# Reworking a Minibinder Against RNF180, One Design at a Time

The surface to be covered is a mixed one. Exposed aromatic and greasy side chains sit at its center, acidic residues line one side, and a loop offers its backbone on the other. It belongs to the E3 ubiquitin-protein ligase RNF180 from Daphnia, an enzyme of the family that attaches ubiquitin to other proteins. The binder is a 94-residue helical minibinder.

Target sequence: MSEFYVRCRKCRSKLIAPDEKDCITTCHGSGSSPRVGDEQCFIEKSILYLKDEQLPKWLETLVQNSSWTKGKIVCPSCDARLGTFDFLSGQKCQCQHYVLPSVRLTSSKVDMLNS

Starting binder sequence: SIRAVVEQYAALLPYFSPEQLEEGRRSAEEAVRNYPPPDLSEEEVEYVLEDRGRTIVAFIEQGKLESAAGLALPLLLLPSKDNKEFMAEAARRN

Structure prediction before any mutation:
């Protein structure tokens, strides 16, 4: 059933609830709508970016346990690698106008459900 | 601005003991040693601090002071004039 918005692909653990789906963002983060010439920024969908200030509790705890530096994101139930976080780098989107969000899930490691 | 971000960051100082500040610094240094960041120019450091500062302010506005403090501590490892001023002020208050 599509009760949860995002699940671990390996073990189906519930990662992001429907009422948490607004934590999902683009490579521009909380920035405005794409500017003229930004089309390349949104072609590739291999990364699911999350807003730092709206993380699900399990993920906020994982990041807090690393002292908000950098590390890997593993599934809380099965330890499968789901993504990375990096608060120390200042990587910009290819358009040069936005810092890439620090918390990232690999799209192929999760299942997203439309409800 | 960077100055406004430093002032908001200074509001977090009462929530840290000197021991917590030192432990946070050591944890961040250990993490960076295991996952060294790419070299950052001074402009890149300022850009990161400004971006992270906005997130820290968002946490403060949400009442998530532990998260604001947690995010703020590793930023002290980045070389910047504002970080040096912040650490000097923290030492004077403690």
């Amino acid at each position: 059933m599509s009760e949860f918005y995002v699940r671990c692909r390996k073990c189906r653990s519930k990662l992001i609830a429907p009422d948490e789906k607004d934590c999902i963002t683009t490579c521009h983060g909380s920035g405005s709508s794409p500017r003229v010439g930004d089309e390349q920024c949104f072609i590739e969908k291999s990364i699911l970016y999350l807003k730092d200030e709206q993380l699900p509790k399990w993920l906020e705890t994982l990041v807090q346990n690393s002292s908000w530096t950098k590390g890997k994101i593993v599934c809380p139930s099965c330890d499968a690698r789901l993504g990375t976080f990096d608060f120390l780098s200042g990587q910009k989107c290819q358009c040069q106008h936005y810092v890439l969000p620090s918390v990232r899930l690999t799209s192929s490691k999760v299942d997203m459900l439309n409800s | 601005s960077i100055r406004a971000v430093v002032e908001q960051y200074a509001a977090l100082l009462p929530y840290f003991s000197p021991e917590q500040l030192e432990e946070g610094r050591r944890s961040a240094e250990e993490a960076v040693r295991n996952y060294p960041p790419p070299d950052l120019s001074e402009e890149e450091v300022e850009y990161v601090l400004e971006d992270r500062g906005r997130t820290i302010v968002a946490f403060i506005e949400q009442g998530k002071l532990e998260s604001a403090a947690g995010l703020a501590l590793p930023l002290l490892l980045l070389p910047s004039k504002d970080n040096k001023e912040f650490m000097a002020e923290a030492a004077r208050r403690n």

On the target, Trp68 and Phe87 form the greasy center, Asp52, Glu53 and Glu60 supply the negative charge, and the stretch from Ser89 to Val99 is the loop side. The binder covers them mostly with helices 3 and 4, helped by the end of helix 2.

Everything here, structures and outcomes alike, comes from a structure prediction model; nobody has measured binding. Each design below mutates the working design, meaning the best one so far, and replaces it only if it is predicted to be better.

## 1. Tyr47Ala and Asp51Ser

Both mutations are in binder helix 3. Tyr47 packs on the target's Lys92 and Val99 and hydrogen-bonds to the backbone of Val99; Asp51 only grazes Val99.

Tyr47Ala with Asp51Ser vs. the working design (predicted binding): a tie. The working design stays as it is.

Neither new residue keeps a steady contact with the target. Since removing a large aromatic ring costs so little here, Tyr47's contacts may contribute less than their number suggests.

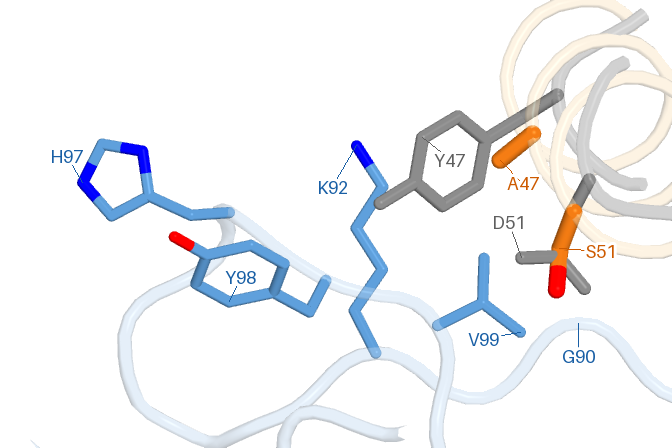
Tyr47Ala and Asp51Ser near target residues Lys92, Tyr98 and Val99, with old side chains gray, new ones orange and the target's residues blue. Dashes in these pictures mark polar contacts in a single prediction; the text follows the consensus of the predictions, so the two can differ.

## 2. Asp51Ser, Thr55Arg and Glu66Ile

Asp51 returns as serine, this time with two other mutations. Thr55, in helix 3, packs on the target's Asp52, and Glu66, in helix 4, lightly touches Gln64.

Per the model, the three together probably impair recognition of the target, and severely. The working design is kept.

The binder is no longer placed with confidence, so no new contacts can be read. Arginine's positive charge could in principle suit Asp52, but it is far larger than threonine and may not fit. The three mutations cannot be told apart.

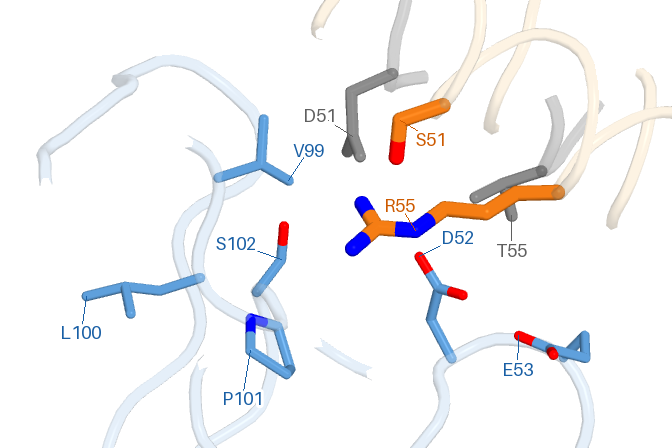
Thr55Arg and Asp51Ser beside target residues Asp52, Glu53 and Val99.

## 3. Leu71Phe

Leu71 sits in binder helix 4 and packs on the target's Trp68 and Phe87, at the greasy center.

Binding to the target is what is examined for the Leu71Phe variant, and the predicted result is parity with the working design, which therefore stands.

Phe71 packs on the same two residues. Elsewhere on the binder, Pro38 now packs on Ser89, Glu44 forms a salt bridge with Lys92, and Tyr47 reaches Tyr98. The likely reason for the tie is that one large hydrophobic side chain has replaced another.

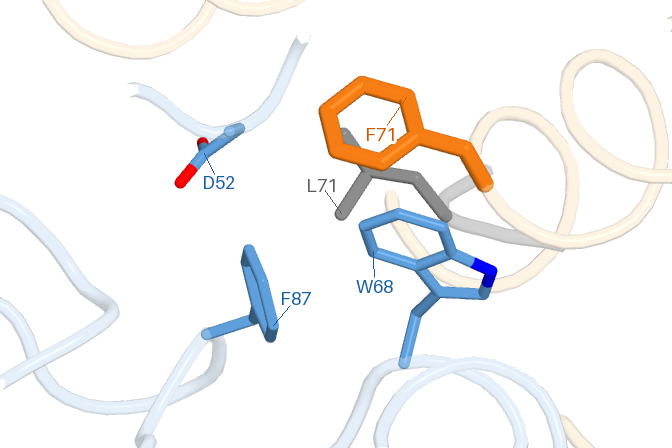
Leu71Phe against target residues Trp68 and Phe87.

## 4. Val32Thr, Asp51Thr and Phe59Asp

Phe59, in helix 3, packs on the target's Asp52, Glu53 and Trp68. Val32, in helix 2, brushes Leu88, and Asp51 brushes Val99.

The triple variant's affinity for the target is estimated to be far lower than that of the working design, which is retained.

No trustworthy placement remains. Phe59Asp is a plausible contributor, since it swaps an aromatic ring for a negative charge beside two target acids, but the other two mutations were never separated from it.

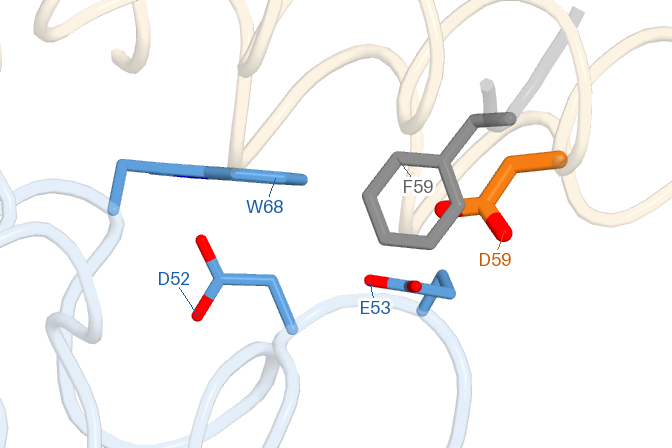
Phe59Asp beside target residues Asp52, Glu53 and Trp68.

## 5. Ala31Ser

Ala31 lies toward the end of binder helix 2 and packs on the target's Thr69.

The Ala31Ser variant should bind the target about as well as the working design, by the model's estimate. Nothing is carried forward.

Ser31 still packs on Thr69. Pro38 gains a contact with Ser89, while Tyr47 gains one with Tyr98 and a hydrogen bond to the backbone of His97. Serine is nearly as small as alanine, which probably explains how little changes.

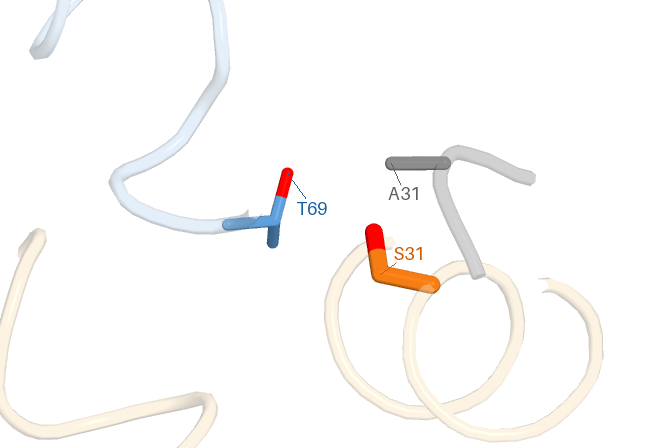
Ala31Ser against target residue Thr69.

## 6. Ala31Pro

The same position now takes proline in place of the alanine that packs on Thr69.

Ala31Pro vs. the working design (predicted binding): again a tie, and again the working design is unchanged.

Pro31 keeps the contact with Thr69. Glu44 now packs on Lys92 and forms a salt bridge with it, and Val48 packs on Val99. As with serine, a compact residue seems to be enough at this spot.

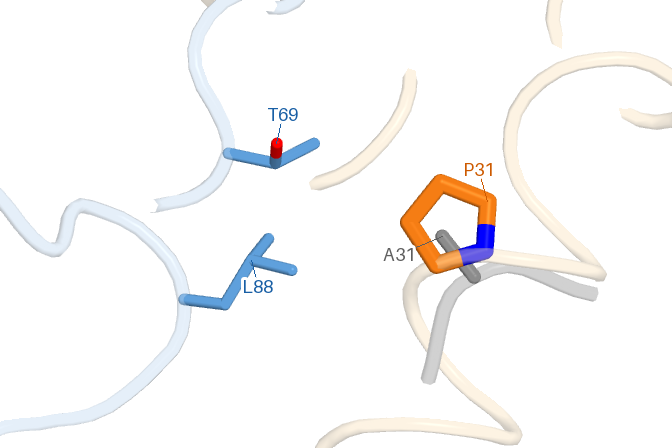
Ala31Pro near target residues Thr69 and Leu88, with the old binder laid onto the new pose.

## 7. Pro36Ile and Pro37Leu

These neighbors lie in the loop between binder helices 2 and 3. Pro36 only skims the target's Lys70, and Pro37 has no steady contact.

Per the model, the pair probably impairs recognition of the target, by a clear margin. Both prolines stay in the working design.

The new pose is too uncertain to give contacts. As the prolines touched so little, their value may lie in stiffening the loop rather than in gripping the target.

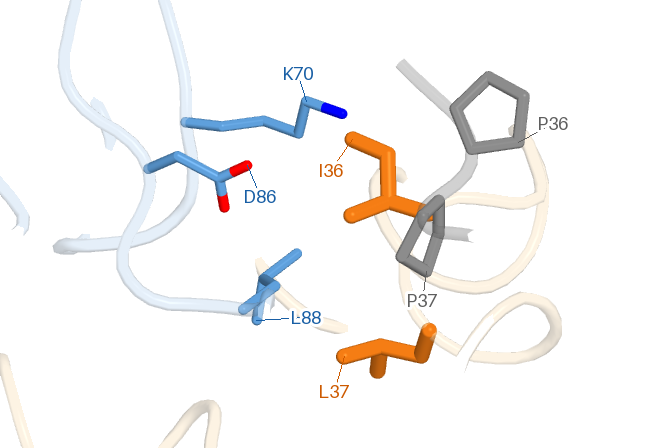
Pro36Ile and Pro37Leu near target residues Lys70, Asp86 and Leu88, with the variant laid onto the earlier design's pose.

## 8. Pro74Ala and Leu77Gln

Both positions are in binder helix 4. Pro74 packs on the target's Trp68 and Thr69, while Leu77 makes no steady contact.

Binding to the target is what is examined for this double variant, and the predicted result is a clear gain over the working design. Both mutations are carried forward.

Ala74 packs on Trp68 alone, Gln77 still touches nothing steadily, and the binder's Ser67 now packs on Trp68. One possible reason is that alanine suits a helix better than proline does, but the share of each mutation is unknown.

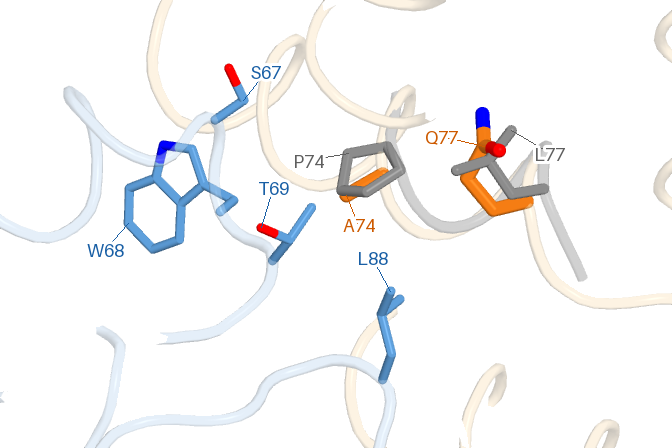
Pro74Ala and Leu77Gln near target residues Trp68, Thr69 and Leu88.

## 9. Val48Phe and Arg54Lys

Val48, in helix 3, lightly touches the target's Phe87, Ser89 and Gly90. Arg54, in the same helix, has no steady contact.

The double variant's affinity for the target is estimated to be far lower than that of the working design, which remains in place.

The model no longer settles on a pose. Phenylalanine is much bulkier than valine and may crowd the loop, although Arg54Lys was changed alongside it.

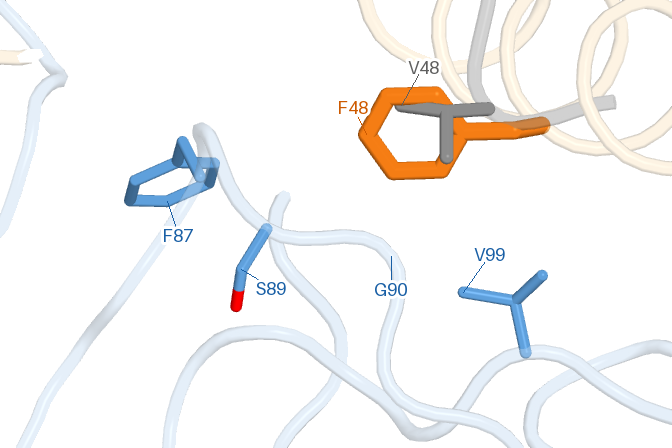
Val48Phe near target residues Phe87, Ser89, Gly90 and Val99.

## 10. Leu71Ala

Leu71 is mutated again, on its own, with its packing on Trp68 and Phe87 intact beforehand.

The Leu71Ala variant should bind the target much less tightly than the working design, according to the prediction. Leucine stays.

The pose is lost, so no contacts can be listed for Ala71. With a single mutation, the loss belongs to this position: alanine is probably too small to cover the two target aromatics, as leucine and phenylalanine both do.

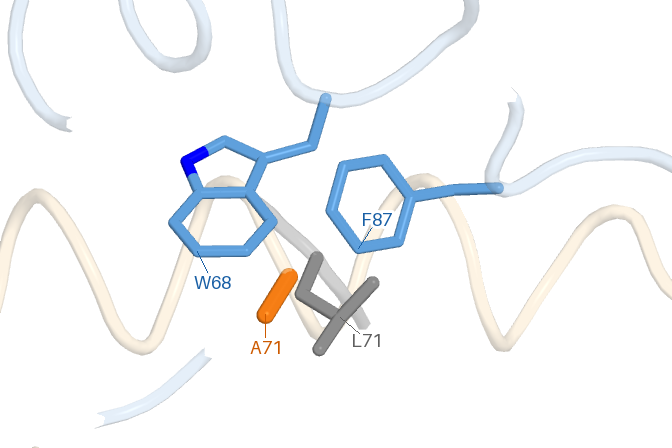
Leu71Ala facing target residues Trp68 and Phe87.

## 11. Leu71Lys and Ala74Val

Leu71 packs on Trp68 and Phe87, and Ala74, one helical turn along, packs on Trp68.

Leu71Lys with Ala74Val vs. the working design (predicted binding): a large advantage to the working design, which is kept.

Again there is no dependable pose. A charged lysine is a poor match for a greasy patch, which probably matters here, but Ala74Val may contribute as well.

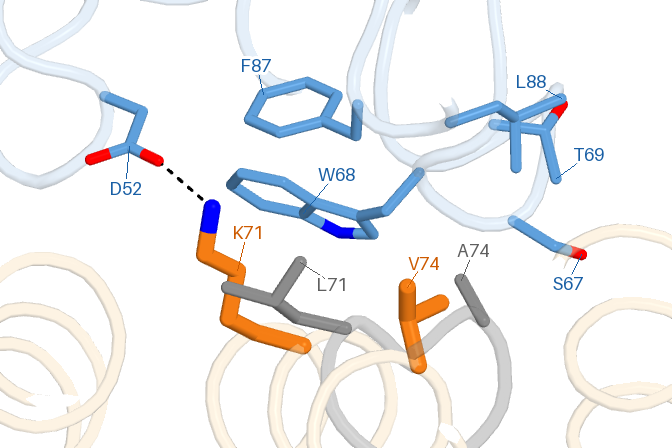
Leu71Lys and Ala74Val near target residues Trp68, Phe87 and Leu88.

## 12. Ala4Glu, Pro79Met and Lys84Leu

These three are spread over helix 1, the loop after helix 4, and helix 5. None of the old residues steadily touches the target.

Per the model, the trio probably enhances recognition of the target, and by a wide margin. All three join the working design.

The new residues do not touch the target either. The one gain listed is a hydrogen bond from Tyr47 to the backbone of Gly90, too little to explain so large an effect. The cause may lie within the binder itself, but the contacts do not show it.

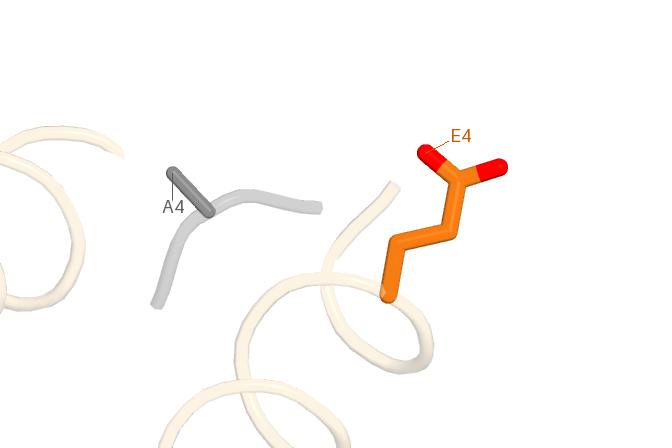
Ala4Glu with the old binder laid onto the new pose, where no target residue is close enough to be drawn.

## 13. Asp51Lys and Leu76His

In the new working design, Asp51 packs on the target's Val99. Leu76, in helix 4, has no steady contact.

Binding to the target is what is examined for this pair, and the predicted result is a heavy loss relative to the working design. Neither mutation is kept.

No confident placement survives. On charge alone, lysine might have suited the target's nearby Asp52, so the contacts offer no clear reason, and Leu76His could be responsible.

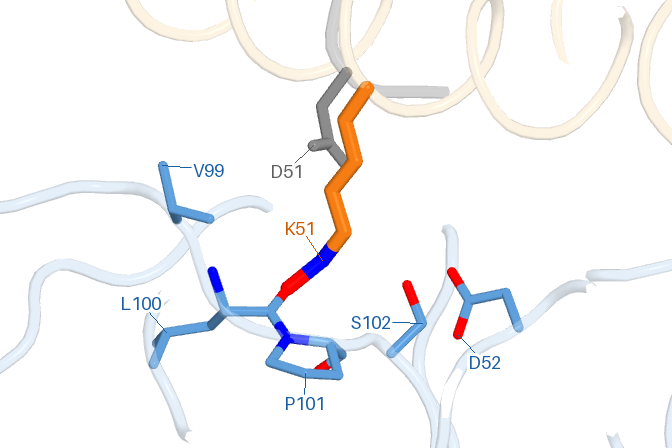
Asp51Lys near target residues Asp52, Val99 and Ser102.

## 14. Tyr47Ile and Ala74Val

Tyr47 packs on Lys92 and Val99 and hydrogen-bonds to the backbone of Gly90. Ala74 packs on Trp68.

The double variant's affinity for the target is estimated to be far lower than that of the working design, which does not change.

Ile47 still packs on Lys92 and Val99 but cannot make the hydrogen bond. Val74 packs on Trp68, Thr69 and Leu88, more than alanine did. The contacts do not explain the size of the drop; they do show that extra packing is no guarantee of a better prediction.

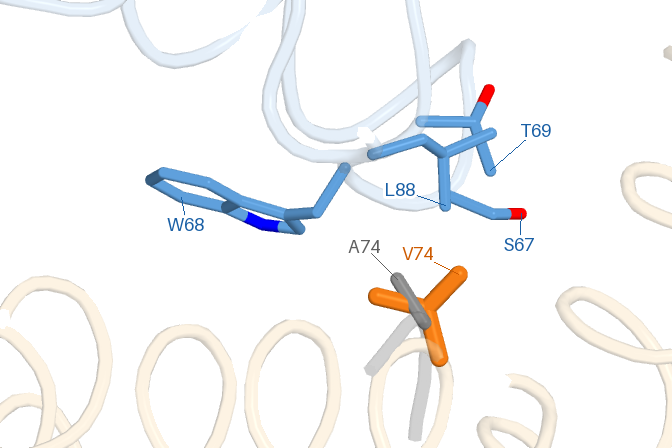
Ala74Val near target residues Trp68, Thr69 and Leu88.

## 15. Arg52Lys and Glu66Arg

Arg52, in helix 3, hydrogen-bonds to the backbone of Asp86, Phe87 and Ser89 and to Ser102, and packs on Phe87. Glu66 barely meets Gln64.

The double variant should bind the target less tightly than the working design, the model predicts. Arg52 and Glu66 remain.

Lys52 keeps Phe87 and Ser102 and gains a salt bridge with the target's Asp52, but loses all three backbone bonds. Arg66 packs on Gln64. Lysine has fewer hydrogen-bonding groups than arginine, a likely part of the loss.

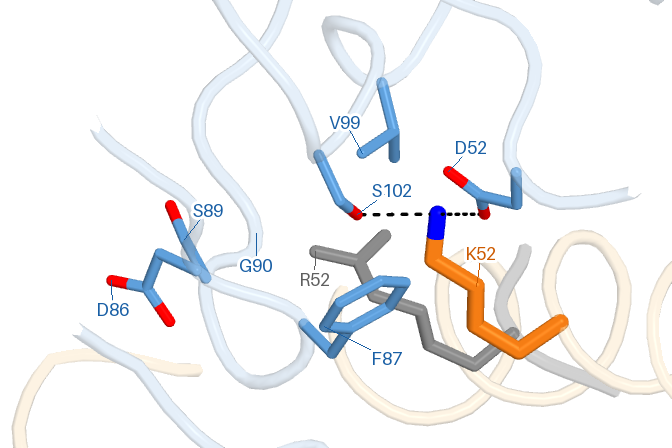
Arg52Lys near target residues Asp52, Asp86, Phe87, Ser89 and Ser102.

## 16. Pro37Glu

Pro37, in the loop before helix 3, is mutated alone. It has no steady contact with the target.

Pro37Glu vs. the working design (predicted binding): a clear advantage to the working design, so proline stays.

Glu37 touches nothing steadily either. Leu40 and Val48 lose their packing on Ser89, and Tyr47 loses its bond to Gly90. Loss of the rigid proline may have shifted the loop, an effect felt away from the mutation.

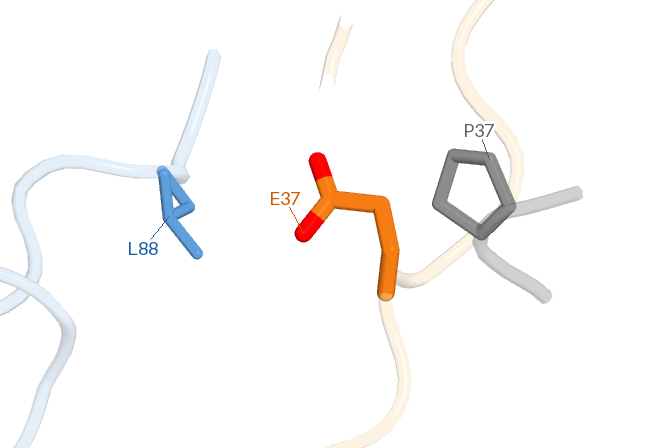
Pro37Glu near target residue Leu88.

## 17. Tyr47Ala

Tyr47Ala returns, now alone and in the improved background. Tyr47 packs on Lys92 and Val99 and bonds to the backbone of Gly90.

Per the model, Tyr47Ala probably enhances recognition of the target, by a clear margin. It enters the working design.

Ala47 only grazes Lys92 and Val99. Leu40 and Val48 lose their packing on Ser89, and Arg52 loses its bond to the backbone of Asp86. The design improves despite fewer contacts, so the contacts do not explain the gain.

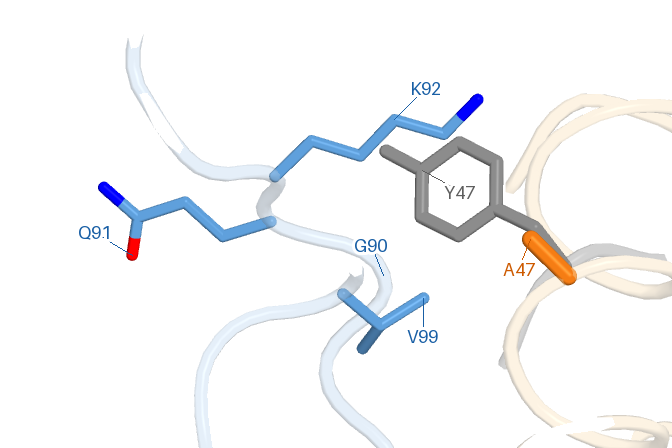
Tyr47Ala near target residues Gly90, Lys92 and Val99.

## The final design

This last variant is the best overall, predicted to be far better than the starting design. It carries Ala4Glu, Tyr47Ala, Pro74Ala, Leu77Gln, Pro79Met and Lys84Leu.

Final binder sequence: SIREVVEQYAALLPYFSPEQLEEGRRSAEEAVRNYPPPDLSEEEVEAVLEDRGRTIVAFIEQGKLESAAGLALALLQLMSKDNLEFMAEAARRN

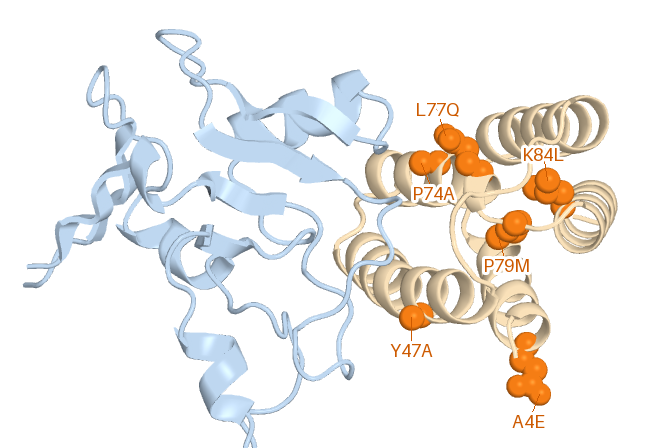
The whole final complex, with the target pale blue, the binder pale orange, and the side chains that differ from the start as orange spheres.

## What this target wants from a binder

The predictions favor a large hydrophobic side chain at binder position 71, over the target's Trp68 and Phe87. Leucine and phenylalanine are equivalent there, alanine alone is very costly, and lysine fared badly in company. Phe59 packs on Trp68 and Glu53 nearby; replacing it with a negative charge looks unwise, though that was tested only alongside other mutations.

Arginine is favored at position 52, where it bonds to the target's Phe87 backbone and to Ser102. Lysine was predicted to be worse, again with a partner. On the acidic side, Lys64 pairs with Glu60, Ser67 bonds to Glu60 and Gln64, and Gln62 bonds to the backbone of Glu53. These three were never varied, so their importance is inferred from contacts alone.

Small residues suit the edges. Position 31 accepts alanine, serine or proline. Position 74 carries alanine in the best design, and valine there went with large losses both times, never alone. At position 47, alanine tied at first, together with Asp51Ser, and later helped by itself, so a big aromatic is not needed there. Bulk at positions 48 and 55 is best treated with caution, and Pro37 is best left alone even though it touches nothing.

Asp51 remains an open question: it sits close to the target's Asp52, a pairing of like charges, yet no replacement has been predicted to improve on it. Finally, some of the largest predicted gains came with mutations far from the target, so the binder's own framework deserves as much attention as its contact surface.